# Designing an antibody against NADH-quinone oxidoreductase subunit F

An arginine projects from a helix of NADH-quinone oxidoreductase subunit F, offering both a positive charge and a long side chain to rest against. This protein is the target, and the binder is an antibody Fv.

Target sequence: MKIKVCIGSACHVKGSRRVVEGLQYQIAERKLKDKINLGGVFCMGRCEEGVCVTVDDKFYSVAPDKVKEFFETEVLPLVK

Starting heavy and light chains: VH: EVQLVESGGGLVQPKGSLKLSCAASGFTFSDDEMNWVRQAPGKGLEWVARIETESDSYVTYYADSVKDRFTISRDDSQSMLYLQMNNLKTEDTAMYYCVRGPTDYWGQGTSVTVSS VL: DIQMTQSPASLSASVGETVTITCRASGNIGIYLAWFQQKQGKSPQLLVYNADVILDGVPSRFSGSGSGTQYSLKINSLQPEDFGSYYCQHDYTPKTTFGGGTKLEIK

Modelled complex:
């Protein structure tokens, strides 16, 4: 599974560092580092209401304070 | 496309002054903290100065080696970053890079030589 | 201020080998460590963000690890384009510092 987080300037202002940290924590907490590849990208072209995130090319907008909920609802069910 | 283009480098005598500029395009310049990083010939990278955004009151930070001699500033309306360098020393000889955010995009650099 | 000690300063390796470069911080910097590649005559390029987050477009043979004070960059199966200089940098405090660099040369 590949997760990409936008770390470009528009997403940085919206808290992309907190989203990356939150995802790193969730992956480590659940010992999923061998199953989930977390990467960064400078621009996804869409920074509307939150931080741009893709999970296997599916687009999401993630608020920094909703990372755990996002991981539990949109990521964990897809982990084999 | 993000672009950072440095200018204003050149040859200057010790104790002289020089002002570097960095023209930014392809992103919302006012949203990011900006940095200057330098590299002396054949040496490693050295962080020089940082300036925050308007929301952080444009707070500035300097490496001890340049504090009180260098001043970082920005003009968000023109998307420009500046480095005023005063009382230059031979050890300030380096390529100077404009860097967006903590570390995520680098310009091509402008060369400064401080020599008699 | 936090100092970064990078090792080795110089490394000679052949295409196809696996190499590891290390950085040690003088104080706890958590996950706030980045790795850069600099090819001769070029500006540095970000490879790794927050210790282990690989940038899009960076080959999968690159990996970062570590937390606290100890960090590593691993390059599996070296390619000709991987030779150059590598730097670590912490971003834990506003006064960020770089490691001394590692020059990776062809044996």

All structures and outcomes here are computed predictions, not measurements. Residues are numbered sequentially along each chain, and binder residues are marked heavy or light. Each candidate is made from the best design so far, the incumbent, and compared with it.

1. What does light V53→Y, a much larger side chain in CDR-L2, do to the starting design? It comes out behind in the prediction. Neither version can be placed reliably on the target, so there are no contacts to explain why.

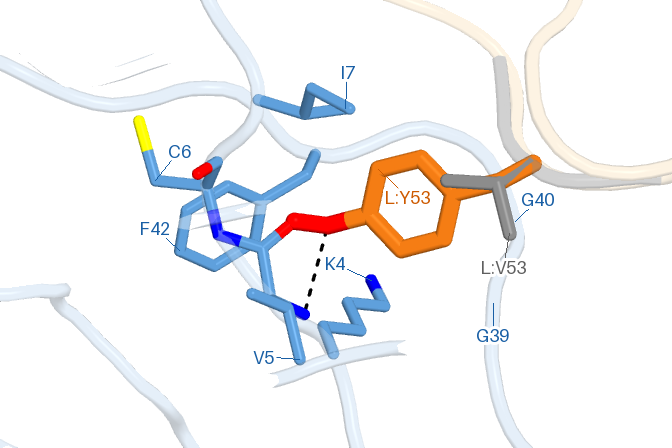
Light V53→Y is shown with the old binder laid onto the new pose, the old side chain gray, the new one orange, and target residues including I7, G39, G40 and F42 blue. These views use one predicted model apiece and draw its polar contacts as dashes; the text follows the consensus of the predictions, so the two can differ.

2. How does tyrosine fare in CDR-H1, as heavy D32→Y? The replacement is predicted to be deleterious. A small acid becomes a neutral ring, but the binding geometry is uncertain before and after, leaving the cause open.

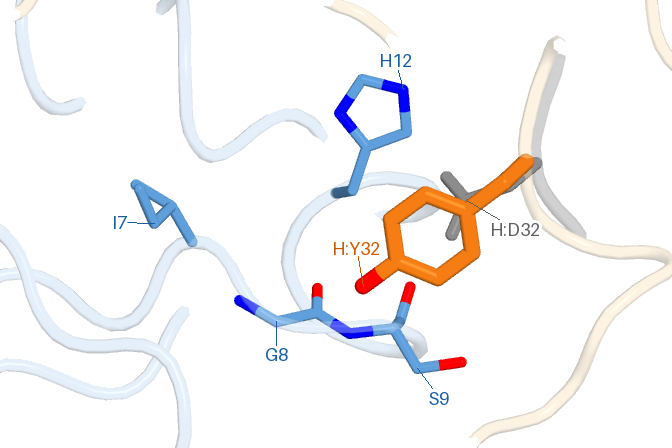
Heavy D32→Y appears with target I7, G8, S9 and H12.

3. Does moving a branch point matter, as in light I31→L in CDR-L1? The modelled interface improves, and this candidate becomes the incumbent. The antibody now has a defined placement, with light L31 just grazing target Q24. So faint a contact hardly explains the gain, though leucine may suit the loop's shape better.

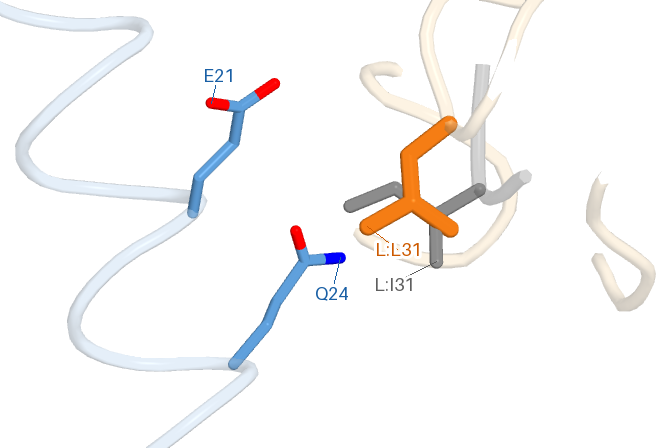
Light I31→L is drawn beside target E21 and Q24.

4. What follows from light D52→E / light D56→F, both in CDR-L2? The pair is predicted to be neutral and is not kept. Light E52 preserves aspartate's hydrogen bond to target Q24 and salt bridge to target K33, and adds packing against the glutamine. Light F56 loses a salt bridge to target K4, but still rests against target K4 and V41 and keeps its backbone hydrogen bond to target G40. The two effects could be small or could cancel.

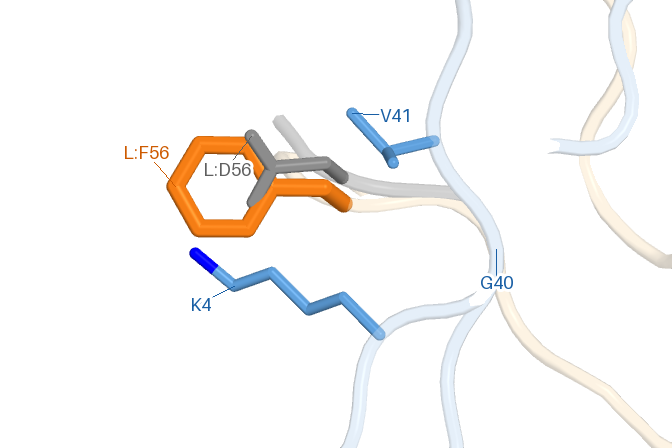
Light D56→F is shown with target K4, G40 and V41.

5. And what of light D56→H alone? It is predicted to destabilize the complex severely. Aspartate paired with target K4, whereas the histidine variant has no dependable placement. Losing the charge is unlikely to be the whole reason, since the candidate with phenylalanine lost it too.

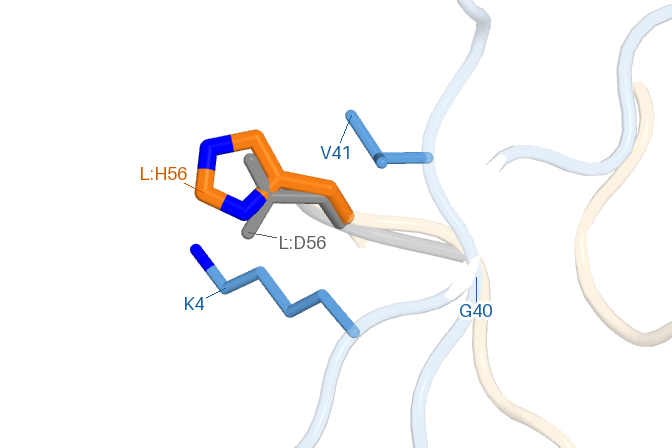
Light D56→H is laid onto the earlier pose near target K4, G40 and V41.

6. How does CDR-L2 respond to light L55→F? This candidate falls far behind in the prediction. Leucine nestled against target I7 and F42, and with phenylalanine the docking becomes uncertain. The rigid ring may be too bulky for this hydrophobic patch.

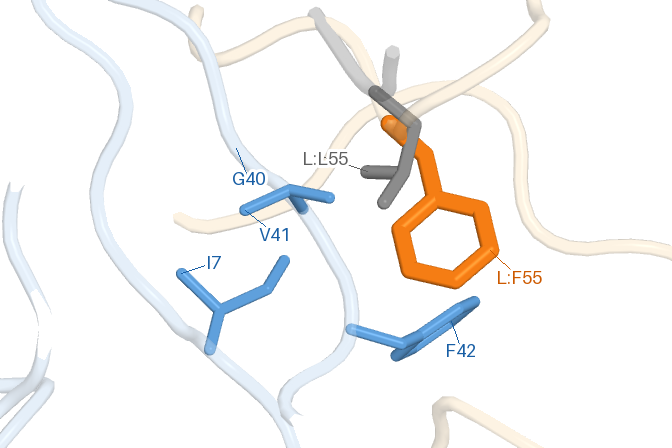
Light L55→F is overlaid on the earlier pose with target I7, G40, V41 and F42.

7. What happens with an aromatic residue earlier in that loop, light D52→Y? The modelled interface deteriorates. Aspartate engaged target Q24 and K33, while the variant finds no settled orientation. A large ring plausibly fits this polar spot less well than either acid.

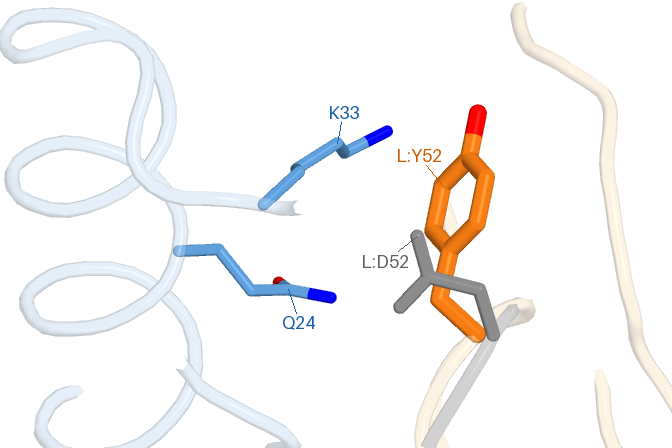
Light D52→Y appears alongside target Q24 and K33.

8. Where does light D91→Y, in CDR-L3, leave the design? It is predicted to be strongly deleterious. The aspartate formed a salt bridge with target R17, the helix arginine, and the variant cannot be positioned with confidence. Lost charge pairing, added bulk or both could be responsible.

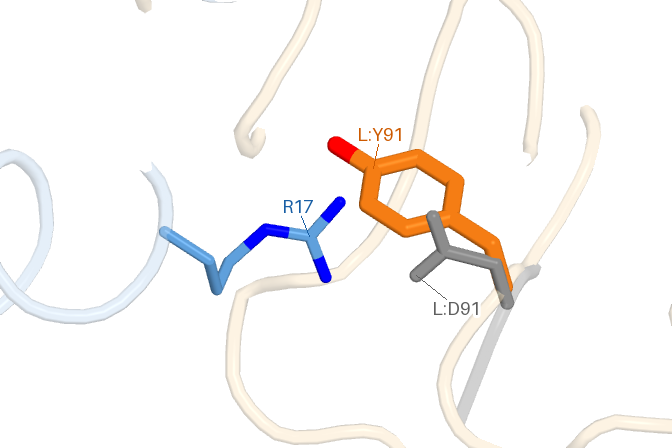
Light D91→Y is superimposed on the earlier pose beside target R17.

9. What do two leucines bring, light Y49→L / light I54→L, in the framework and CDR-L2 respectively? The prediction is essentially level, so the incumbent stays. Light Y49 lay against target I7, R17 and V20 and hydrogen-bonded to the arginine, but leucine retains only the contact with target I7. Light position 54 keeps its bond to target G40, as expected of a link between backbones. The contacts do not explain why losing the tyrosine costs so little.

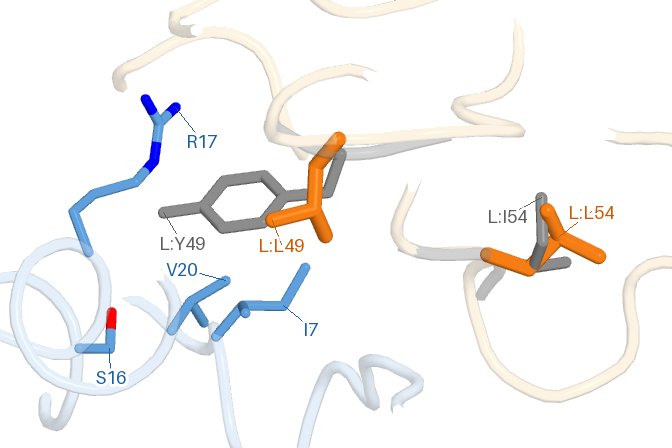
Light Y49→L / light I54→L is shown with target I7, S16, R17 and V20.

10. Does heavy E33→Y, in CDR-H1, make a difference? The modelled interface deteriorates sharply. The glutamate had no persistent partner on the target, yet the variant lacks a reliable placement. An indirect effect on loop shape or overall charge is possible.

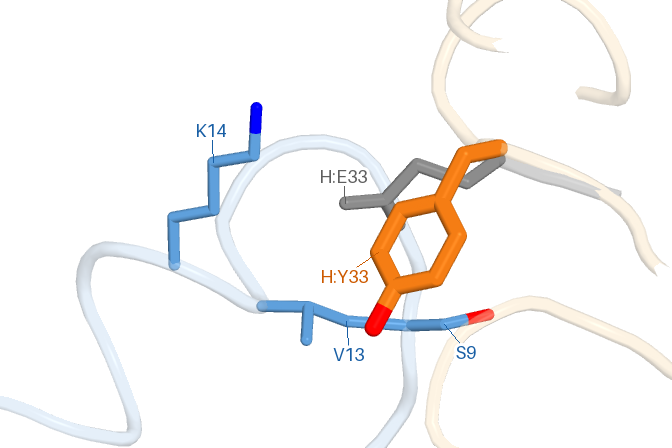
Heavy E33→Y is laid onto the earlier pose with target S9, V13 and K14.

11. What about nearby heavy D31→H? It comes out far behind in the prediction. This aspartate also makes no consistent target contact in the incumbent, so no lost interaction accounts for the uncertain docking that follows its removal.

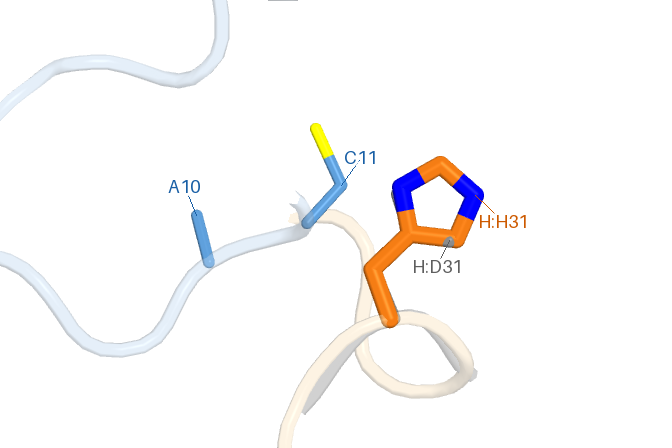
Heavy D31→H is overlaid on the earlier pose near target A10 and C11.

12. How do two conservative replacements fare, heavy D104→E / light L55→I? Together they are predicted to stabilize the complex, and both are carried forward. In CDR-H3, the longer acid still leans on target F42. Light I55 also keeps that contact, while its other packing shifts from target I7 to G40. The fit around the phenylalanine may be snugger, but neither replacement can be credited alone.

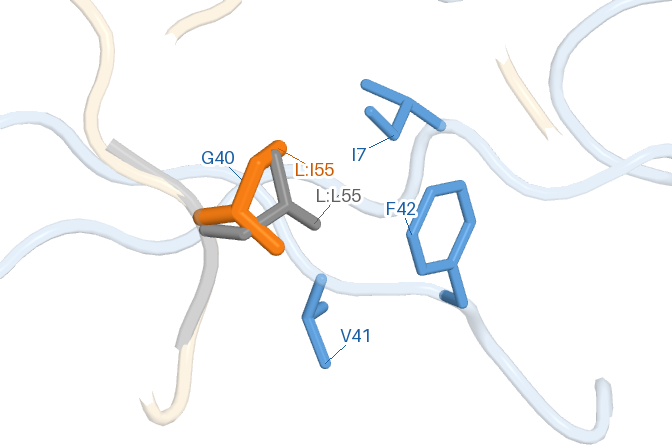
Light L55→I is drawn among target I7, G40, V41 and F42.

13. What if two acids become neutral polar residues, light D52→S / light D91→N? The result is predicted to be highly deleterious. Light S52 keeps the hydrogen bond to target Q24 but gives up the salt bridge to target K33. Light N91 only brushes target R17, where aspartate formed a charge pair. This candidate alone cannot separate the two losses.

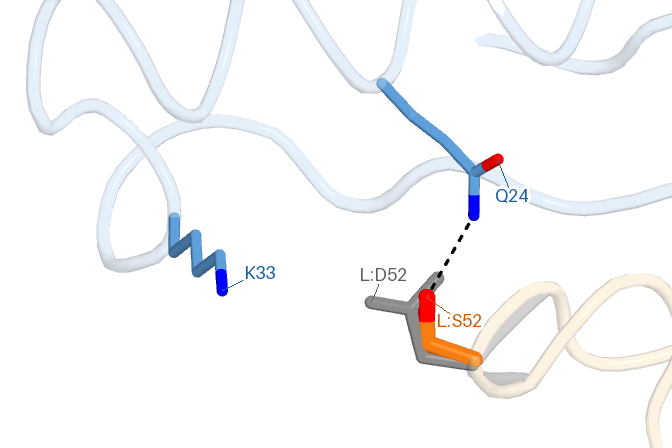
Light D52→S is shown next to target Q24 and K33.

14. What comes of making two aliphatic positions polar, light L31→Q / light I55→R? The pair is predicted to destabilize the complex greatly. In the incumbent, light L31 rests on target Q24 and light I55 on target G40 and F42, while the variant has no clear binding geometry. A charge may be costly on that nonpolar patch, though the glutamine could contribute too.

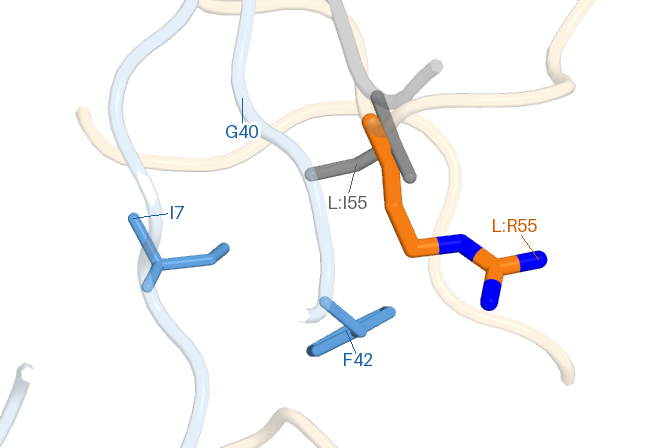
Light I55→R is superimposed on the earlier pose with target I7, G40 and F42.

15. What is the effect of a positive charge in CDR-L1, light Y32→R? It comes out ahead in the prediction and becomes the incumbent. Tyrosine lay against target R17 and E21 and hydrogen-bonded to the latter. Arginine forms a salt bridge with target E21 and still lies along target R17. The new charge pair seems to outweigh repulsion between the neighboring arginines.

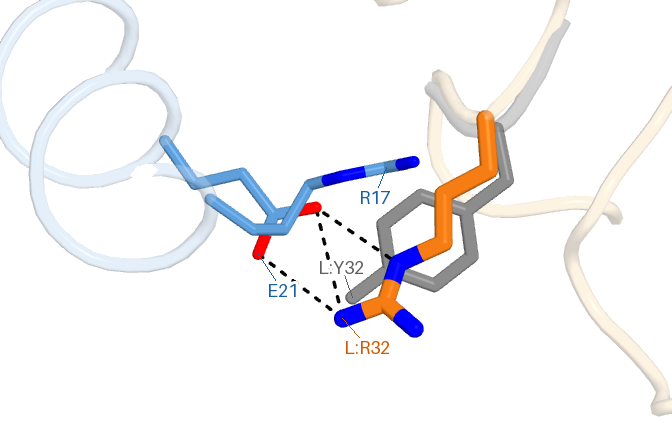
Light Y32→R appears with target R17 and E21.

16. How does heavy E104→Q / light V53→M compare? The modelled interface deteriorates. Heavy Q104 still meets target F42. Light M53 retains valine's contacts with target L38 and G39, leaves target Q24 and reaches target I7, V20 and G40. Elsewhere, light D56 stops packing against target K4. Methionine may displace the loop, or the lost heavy-chain charge may matter, but wider contact does not guarantee a better fit.

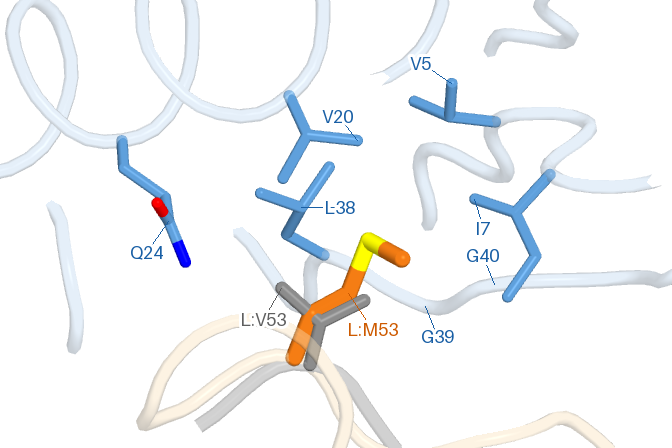
Light V53→M is drawn with target residues including I7, V20, Q24, L38 and G39.

17. What does light D52→S do by itself? It is predicted to be neutral, and the incumbent stands. Serine maintains the hydrogen bond to target Q24, although the salt bridge to target K33 disappears, as does the packing of light V53 against target Q24. That bridge therefore looks dispensable. This points to light D91→N as the likelier problem in candidate 13, although the incumbent has changed since then.

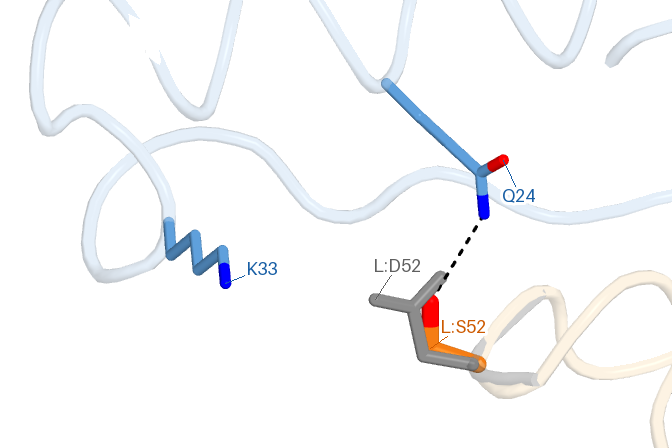
Light D52→S is pictured with target Q24 and K33.

The best design is candidate 15, which carries heavy D104→E / light I31→L / light Y32→R / light L55→I. It comes out far ahead of the start in the prediction, with moderate confidence in its modelled interface.

Final heavy and light chains: VH: EVQLVESGGGLVQPKGSLKLSCAASGFTFSDDEMNWVRQAPGKGLEWVARIETESDSYVTYYADSVKDRFTISRDDSQSMLYLQMNNLKTEDTAMYYCVRGPTEYWGQGTSVTVSS VL: DIQMTQSPASLSASVGETVTITCRASGNIGLRLAWFQQKQGKSPQLLVYNADVIIDGVPSRFSGSGSGTQYSLKINSLQPEDFGSYYCQHDYTPKTTFGGGTKLEIK

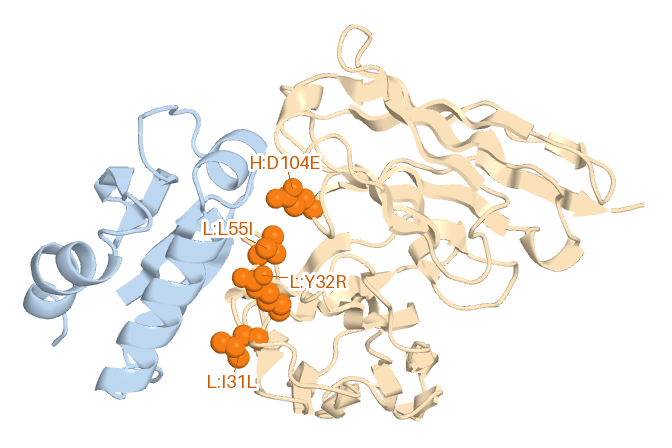
The whole final complex shows the target in pale blue and the binder in pale orange, with side chains that differ from the start as orange spheres.

Along the target helix, the predictions favor complementary charges: an acid at light 91 for target R17 and arginine at light 32 for target E21, with leucine next door at light 31. Light Y49 and N50 also hydrogen-bond to target R17, though the tyrosine appears replaceable. Light 52 suits a polar, nonaromatic side chain that can hydrogen-bond to target Q24.

Along the target strand, light I54 and D56 bond backbone to backbone with target G40, with light V53 packed beside them. Target F42 is met by light L46, heavy E104 and a branched aliphatic residue at light 55. Heavy F27, D32 and R100 gather around target S9, and heavy D31 now rests on target V13.

The predictions favor keeping the acids at heavy 31 to 33, and avoiding tyrosine at light 52, 53 or 91, histidine at light 56, and phenylalanine or probably arginine at light 55.